# Antibody Fv design against a putative Ixodes microplusin

The binder covers a largely helical face of a putative microplusin from Ixodes ticks. A hydrophobic stretch of helix lies in the middle, bordered by an acidic patch and loops that offer backbone hydrogen bonds. Structures and outcomes here reflect how a predictive model sees the interface, and none is a laboratory measurement.

Target: MKALLFTMTALLLCYSSVSLDYCELEYPDLHKWAVCVGLHSSVNLRTRILEVGKTLSCRNFLCTFGKFCLEGSPDMVLPVHFTAERIAELVTLWKECNLGN

Starting Fv: VH: QVQLVQSGAEVKKPGASVKVSCKASGYNTDNSGISWVRQAPGQGIEWMGWILFKGDFQNYAQKVQGRVTMTTDRSTSTAYMDLRSLRSDDTAVYYCARDYYSFRRGHVSLFYMDVWGQGTTVTVSS VL: DVVMTQSPLSLPVTLGQPASISCRSSQSLLSRKGITYLNWFQQRPGQSPRRLIYKMSNRASGVPDRFSGSGSGTDFTLKISRVEAEDVGFYYCMQDFQGPPTFGGGTKVEIK

Backbone model:
């Protein structure tokens, strides 16, 4: 029981803390990532982001993710709004939408 | 060749609305958006907002927030800017300009306002 | 919003001579990655603007090498090494480091 709980907790923390540091991005890179998510996300993920954005009075993903940063760190906020499957897709997009120069 | 062609000049009265079109050709619009800017007589260039062709994604300048709606029609590769409740200080040349996102393995590039339309003169007079 | 201030407002030039236009931003445009988000646009008479310089010092495709850009985090210069007749028109700096993108007031380049 403790080992299983520890394993699940460690996976969630590792998954969240390693994968999505969008609150550290300067505006040009946050813009690029938000656009990349908007263009390349599945219908399931995009629909959910739009739903959450609407409750935040946001018209785009840049506004939505910016307001998530006001709520807290990504590893604390994303599980409030998204299933593990949706977070896994965001992690994949984070890697694929390389935010280099 | 990449080209943005805008609708023709408009003369409007205060309180009316104007809808300017911007037809894109010569490239794949799915990884791109359109910025709208305007240039009033004797004034500089003012950014009004931006819209993606794909992905339900727009962002409006605060000065025109509430009066502007930007839309796209992907089937015709056309972007639209609708400005409502016109005032005399909305008299300007309105430009669309391409914002192009290039996605390669491990790299995202943005070519911001790299190609411009010919401009659409909107005159608001009583 | 980031305020962009250009000088001079009007720049009379002599053909074949160098010309220089200044732009200042109200805050630094230098990112932590070492990229400076400053652009220059040219608008010839009766034409739409075209991009000359991006990321402070890179010439856009098809722009002659007589155009160059330089600067610091807040102070920027566009130089034309030898002015040609086709260089007449308005020049604008623009920042795209912070939303919304903002333009300078413009500099009119004209032949003396």
């Amino acid at each position: 029981m403790k080992a299983l709980l520890f394993t699940m907790t460690a996976l969630l923390l590792c998954y969240s803390s390693v994968s999505l540091d969008y609150c550290e991005l300067e505006y040009p890179d946050l813009h690029k990532w938000a656009v990349c998510v908007g263009l390349h996300s599945s219908v399931n993920l995009r629909t959910r982001i739009l739903e959450v954005g609407k409750t935040l009075s946001c018209r785009n993903f840049l506004c939505t993710f910016g307001k998530f940063c006001l709520e807290g760190s990504p590893d604390m906020v994303l599980p409030v709004h998204f299933t593990a499957e949706r977070i896994a897709e965001l992690v994949t997009l984070w890697k694929e939408c390389n935010l280099g120069n | 060749q990449v080209q943005l062609v805008q609708s023709g000049a408009e003369v409007k009265k205060p309180g009316a609305s104007v809808k300017v079109s911007c037809k894109a050709s010569g490239y794949n619009t799915d990884n791109s958006g359109i910025s709208w800017v305007r240039q009033a007589p004797g004034q500089g260039i003012e950014w009004m907002g931006w819209i993606l062709f794909k992905g339900d994604f727009q962002n409006y300048a605060q000065k025109v927030q509430g009066r502007v709606t930007m839309t796209t029609d992907r089937s015709t590769s056309t972007a639209y800017m609708d400005l409502r409740s016109l005032r005399s200080d909305d008299t300007a040349v309105y430009y669309c300009a391409r914002d192009y996102y290039s996605f390669r393995r491990g790299h995202v590039s943005l070519f911001y306002m790299d190609v411009w339309g010919q401009g659409t003169t909107v005159t608001v007079s009583s | 919003d980031v305020v962009m201030t250009q000088s001079p407002l009007s720049l009379p030039v002599t053909l074949g001579q160098p010309a220089s236009i200044s732009c200042r931003s109200s805050q630094s445009l230098l990112s932590r990655k070492g990229i400076t988000y400053l652009n220059w646009f040219q608008q010839r008479p009766g034409q739409s603007p075209r991009r000359l310089i991006y990321k402070m010092s890179n010439r856009a495709s098809g722009v002659p090498d007589r155009f160059s850009g330089s600067g610091s985090g807040t102070d920027f210069t566009l130089k034309i090494s030898r002015v040609e007749a086709e260089d007449v028109g308005f020049y604008y700096c623009m920042q795209d480091f912070q939303g919304p993108p903002t333009f300078g007031g413009g500099t009119k380049v004209e032949i003396k």

Binder residues are marked HC (heavy chain) or LC (light chain), and unmarked residues are the target's. Numbering is sequential along each chain, not an antibody scheme. Each trial mutates the incumbent, the best design so far, and is compared with it.

## CDR-L3 and the edge of the site

Trial 1 combines HC Y112I with LC G99D. HC Tyr112 has no steady target contact, and LC Gly99 only grazes Tyr27. Predicted affinity is higher, and both mutations are kept. LC Asp99 packs on Tyr27 and hydrogen-bonds to it, while HC Ile112 stays off the target. A carboxylate suits a tyrosine hydroxyl and is the likelier explanation, though neither mutation is tested alone.

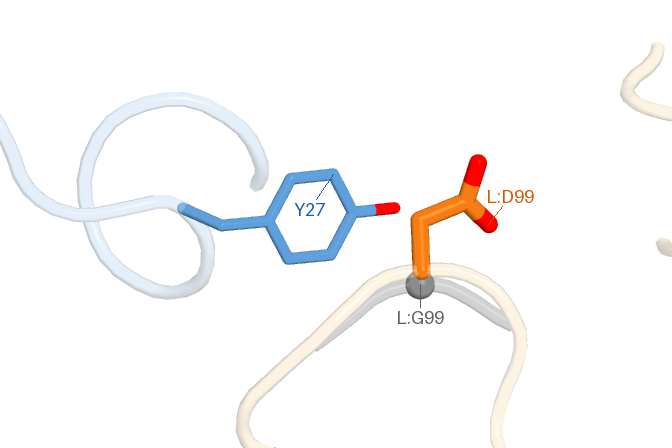
LC G99D beside Tyr27, with the old side chain gray, the new one orange and target residues blue. These views use one predicted model apiece and draw its polar contacts as dashes; some don't hold up in repeat predictions, and the text doesn't count them.

## The heavy-chain loops along the central helix

Trial 2 makes HC F57L and LC Y37W. HC Phe57 lies against Ala34, Val35, Asn60 and Phe61, and LC Tyr37 against Pro28. The modelled interaction gets weaker. HC Leu57 retains only Ala34 and Phe61, while LC Trp37 still meets Pro28. Either the reduced packing or the bulkier indole could be responsible.

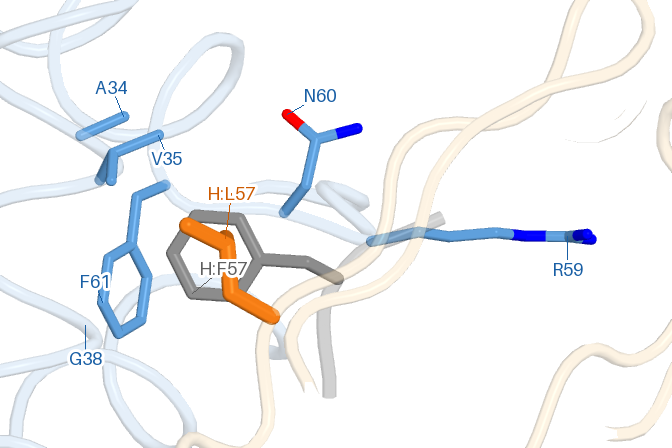
HC F57L among Ala34, Val35, Asn60 and Phe61.

In trial 3, HC D56L and HC N59Q replace residues at the fringe: HC Asp56 brushes Leu50, Arg59 and Asn60, and HC Asn59 brushes Tyr27 and Asn60. Predicted affinity is about the same, so the incumbent stays. HC Leu56 packs on Gly38, Leu39 and Arg46, and HC Gln59 remains peripheral. The added packing brings no evident net benefit.

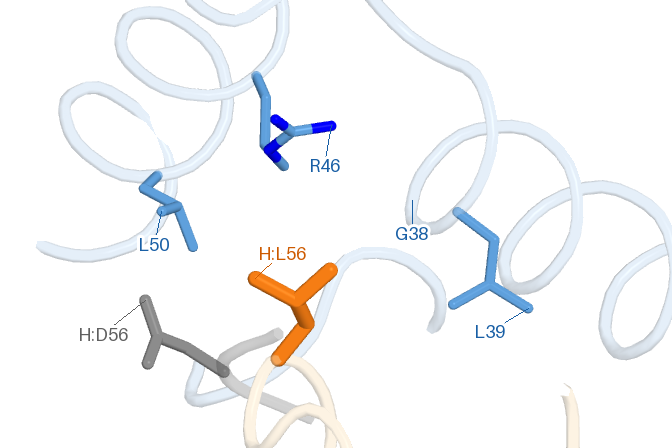
HC D56L with Gly38, Leu39, Arg46 and Leu50.

Trial 4 pairs HC G55L with HC L110H. HC Gly55 is just within reach of Arg46, and HC Leu110 rests on Lys32. The modelled interaction gets stronger, making this the incumbent. HC Leu55 covers Gly38 and Leu39, and HC His110 holds on to Lys32. HC Phe103 regains a contact with His40, while HC Phe57 leaves Ala34 and Val35. Burying nonpolar helix surface may help, but similar coverage brings no gain in trial 3, so the histidine or the rearrangement may also matter.

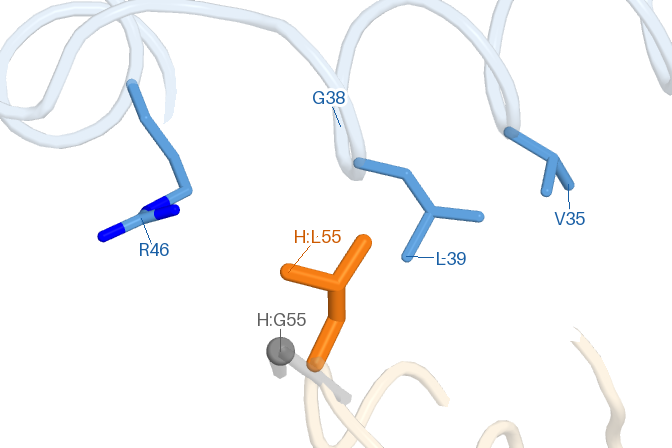
HC G55L near Val35, Gly38, Leu39 and Arg46.

Trial 5 introduces HC G106Y and HC V108L. HC Gly106 bonds backbone to backbone with Asn98, and HC Val108 packs on Lys32, Cys36 and Cys97. Predicted affinity holds level. HC Tyr106 still bonds to Asn98 through its backbone, and HC Leu108 trades Cys97 for a backbone hydrogen bond to Lys32. The larger side chains seem to fit without adding much.

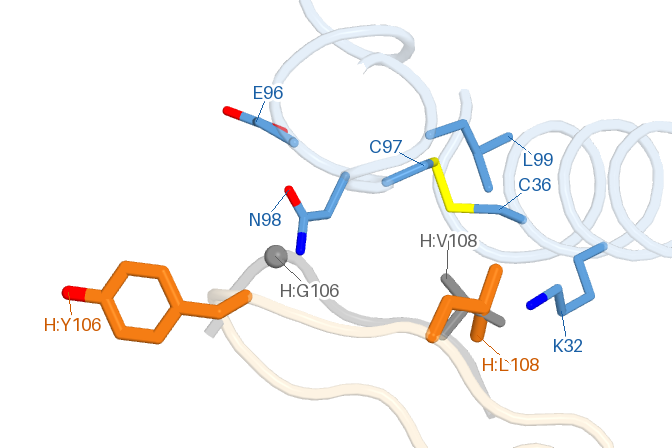
HC V108L and HC G106Y with Lys32, Cys36, Cys97 and Asn98.

Trial 6 tests HC K54R and LC Y37H, whose original residues lean on Leu39 and Pro28 respectively. The modelled interaction is essentially unchanged. Both contacts survive, and HC Arg54 adds a hydrogen bond to the Leu39 backbone. That bond comes and goes with lysine too, suggesting it counts for little.

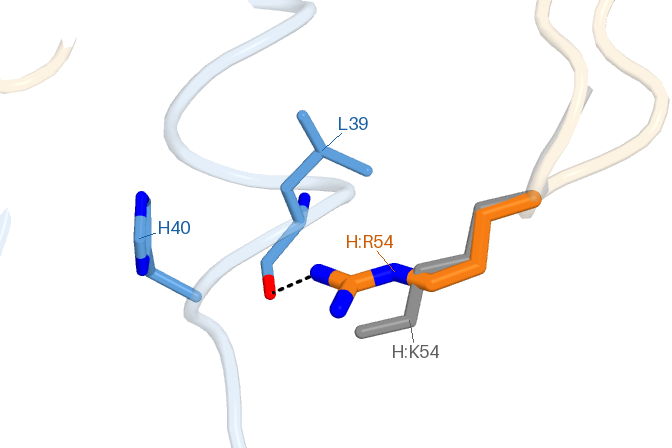
HC K54R beside Leu39 and His40.

Trial 7 places prolines in CDR-H2 with HC L52P and HC F57P. HC Leu52 packs on Val35, and HC Phe57 on Asn60 and Phe61. Predicted affinity is lower. HC Pro52 has no steady contact, and HC Pro57 merely skims Leu50. Proline has little reach and restricts the backbone, so lost packing and an altered loop are both plausible causes.

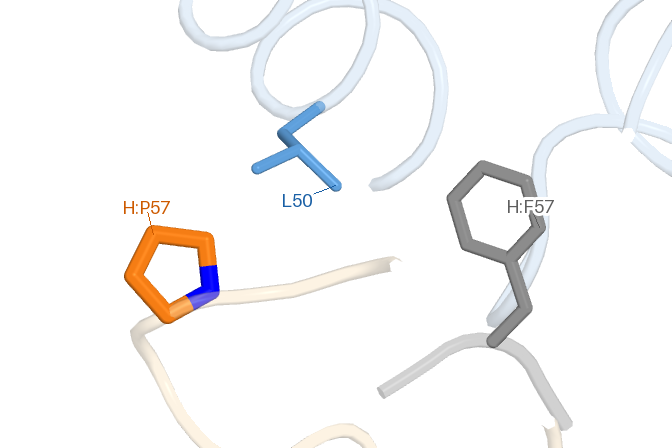
HC F57P and Leu50, with the old binder laid onto the new pose.

## CDR-L1 and the acidic patch

Trial 8 makes LC R32P and LC K33Q. LC Arg32 packs on Glu26, forms a salt bridge and a backbone hydrogen bond with it, and bonds to the Glu24 backbone. LC Lys33 pairs with Asp29 and bonds to the Leu99 backbone. The modelled interaction gets much weaker. LC Pro32 retains only packing on Glu26, and LC Gln33 hardly reaches Asp29. Removing positive charge opposite the carboxylates probably explains much of this, although proline may also distort the loop.

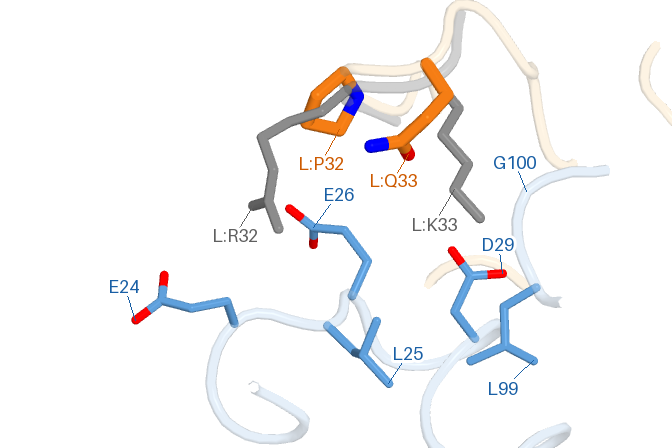
LC R32P and LC K33Q with Glu24, Glu26, Asp29 and Leu99.

In trial 9, LC R32Q replaces the same arginine facing Glu24 and Glu26, and LC Y37K replaces the ring on Pro28. Predicted affinity is far lower. LC Gln32 preserves the packing and backbone bond with Glu26 but loses the salt bridge and the bond to Glu24. LC Lys37 still touches Pro28. The arginine is the common loss in trials 8 and 9, which points to its charge and reach, though it never changes alone.

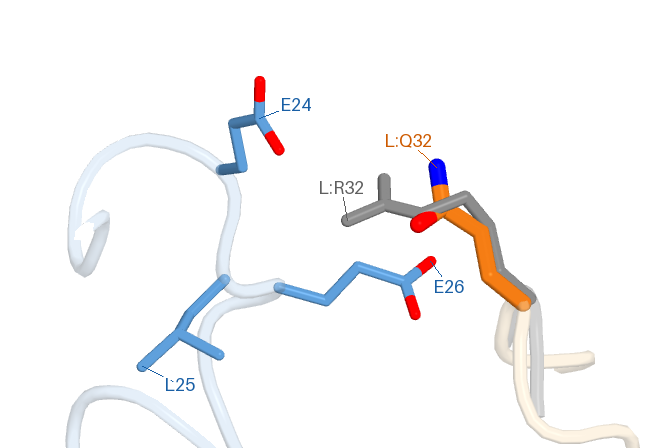
LC R32Q beside Glu24, Leu25 and Glu26.

## The flanking loops and the surface around His31

Trial 10 combines HC Q58T and HC G106L. HC Gln58 packs on Arg59 and uses its backbone to bond with Arg59 and Asn60, while HC Gly106 bonds to Asn98. Predicted affinity barely moves. HC Thr58 and HC Leu106 keep these partners, as expected where the main chain does the bonding.

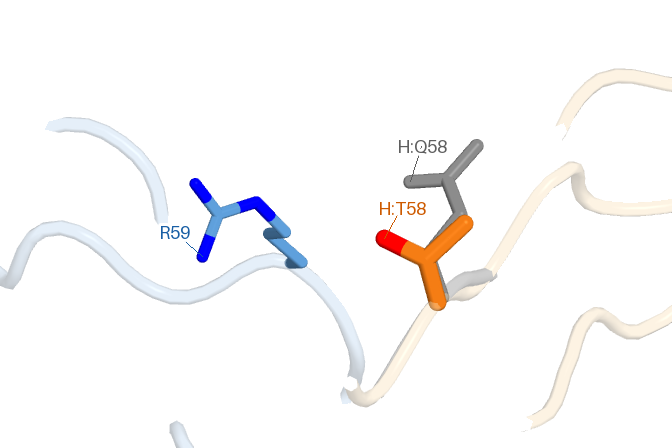
HC Q58T next to Arg59.

Trial 11 returns to HC F57L, now with HC S109V. HC Phe57 sits on Asn60 and Phe61, and HC Ser109 grazes Lys32. The modelled interaction stays comparable. HC Leu57 keeps both partners and adds Arg59, while HC Val109 remains marginal. An aromatic ring therefore seems dispensable here. The contrast with trial 2 could reflect the different partner mutation or the changed incumbent.

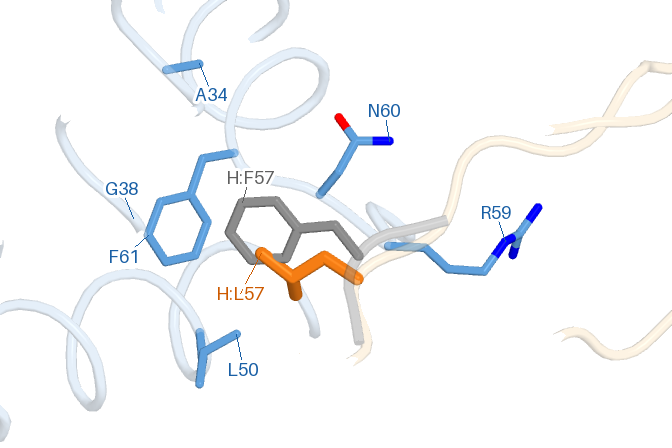
HC F57L among Ala34, Arg59, Asn60 and Phe61.

Trial 12 brings in HC N31Y and LC F97L. HC Asn31 scarcely meets Leu39, while LC Phe97 spans Glu26 and Pro28. Predicted affinity is much the same. HC Tyr31 now packs on Leu39, and LC Leu97 covers only Pro28. A gain and a loss may cancel, or both may be minor.

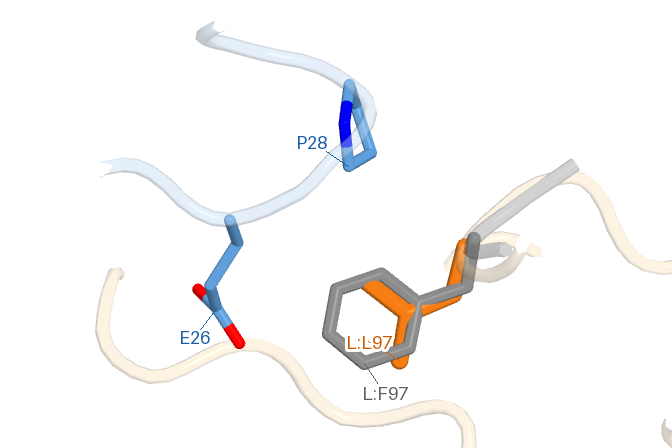
LC F97L with Glu26 and Pro28.

Trial 13 makes HC D56G and HC H107I, replacing residues in glancing contact with Arg59 and Asn98 respectively. Predicted affinity is higher, and both mutations enter the incumbent. HC Gly56 still only brushes Arg59, and HC Ile107 brushes Asn98 and Gly100. The contacts do not explain the gain, though a more favorable loop shape is possible.

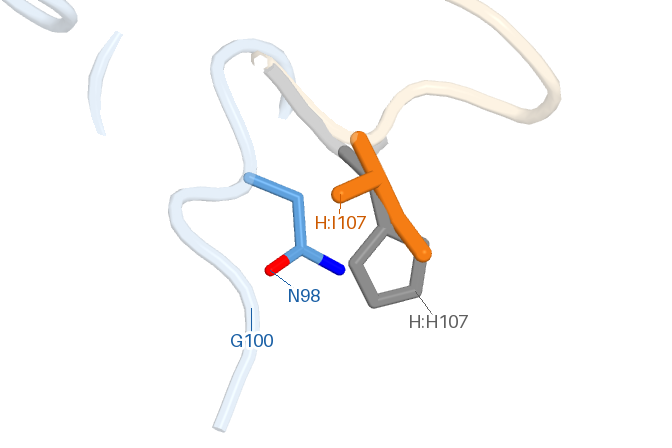
HC H107I near Asn98 and Gly100.

Trial 14 tries HC Y101H and LC F97M. HC Tyr101 hydrogen-bonds to His31 and packs on His31 and Val35, and LC Phe97 covers Glu26 and Pro28. The modelled interaction shows no clear change. HC His101 keeps the hydrogen bond and the Val35 contact, and LC Met97 keeps both partners. Each appears an adequate substitute.

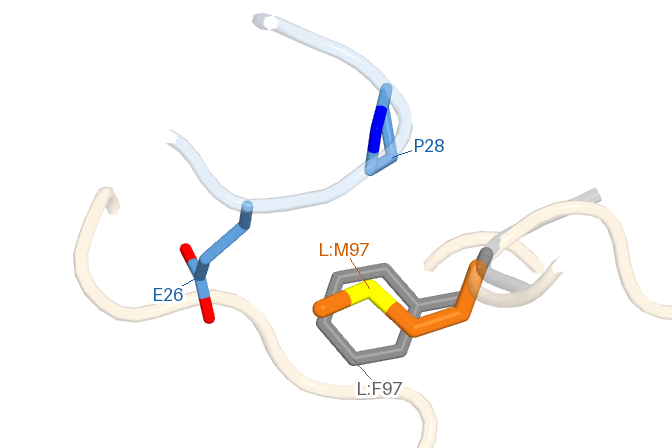
LC F97M against Glu26 and Pro28.

Trial 15 pairs HC F57P with HC H110T, altering the residue on Asn60 and Phe61 and the one on Lys32. The modelled interaction gets weaker. HC Thr110 still meets Lys32, but HC Pro57 only skims Arg59. HC Gln58 loses its hold on Arg59, HC Trp50 leaves Asn60, and HC Lys54 comes near the like-charged Arg46. Together with trial 7, this suggests that proline at HC position 57 unsettles CDR-H2.

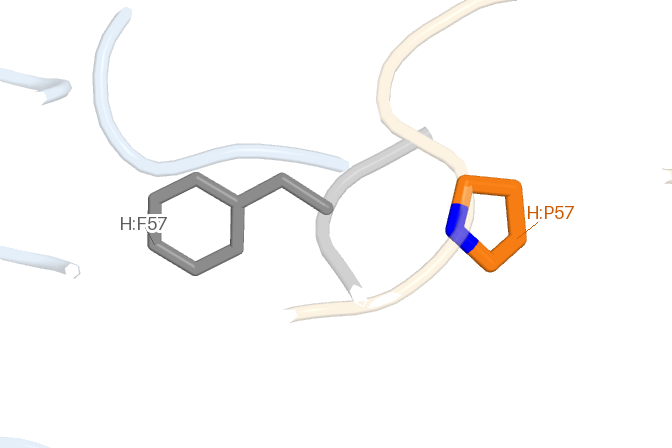
HC F57P, with the old binder laid onto the new pose.

Trial 16 makes HC W50A and LC D96T. HC Trp50 packs on His31, Asn60 and Leu62, while LC Asp96 lightly touches Pro28. Predicted affinity is much lower. The model cannot place this variant with confidence, so its contacts are unknown. Losing the broad indole is the likelier cause, but a structural role for LC Asp96 cannot be excluded.

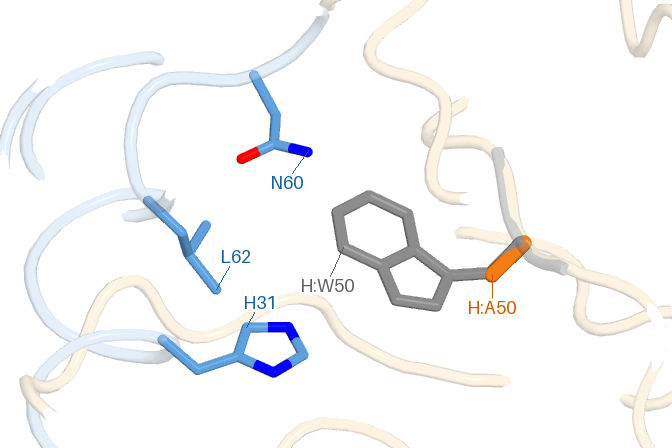
HC W50A with His31, Asn60 and Leu62, the variant laid onto the earlier design's pose.

## The resulting interface

The best design comes from trial 13 and carries HC G55L, D56G, H107I, L110H and Y112I, plus LC G99D. Its interface is confidently modelled, and its predicted affinity is far higher than that of the starting Fv.

Final Fv: VH: QVQLVQSGAEVKKPGASVKVSCKASGYNTDNSGISWVRQAPGQGIEWMGWILFKLGFQNYAQKVQGRVTMTTDRSTSTAYMDLRSLRSDDTAVYYCARDYYSFRRGIVSHFIMDVWGQGTTVTVSS VL: DVVMTQSPLSLPVTLGQPASISCRSSQSLLSRKGITYLNWFQQRPGQSPRRLIYKMSNRASGVPDRFSGSGSGTDFTLKISRVEAEDVGFYYCMQDFQDPPTFGGGTKVEIK

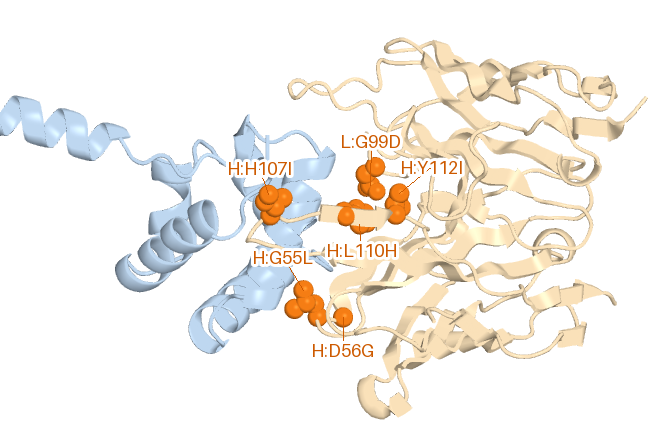
The whole final complex, with the target pale blue, the binder pale orange and side chains that differ from the start as orange spheres.

The predictions favor long, positive side chains at the acidic patch, with LC Arg32 opposite Glu26 and LC Lys33 opposite Asp29. They also favor a large aromatic, HC Trp50, across His31, Asn60 and Leu62. HC Leu52, Leu55 and Phe103 supply hydrophobic cover from Val35 to His40, while HC Val108 sits on Lys32, Cys36 and Cys97. Phenylalanine or leucine can serve at HC position 57, beside Phe61. Hydrogen-bonding side chains appear to suit HC position 101, facing His31, and LC position 99, although its bond to Tyr27 gives way to packing alone in the final model.

HC positions 58 and 106 bond through their backbones and tolerate the substitutions tried. Since every mutation comes paired, individual roles remain inferences. On that basis, the predictions argue against prolines at the CDR-H2 contact positions, shrinking HC Trp50, and removing positive charge from CDR-L1.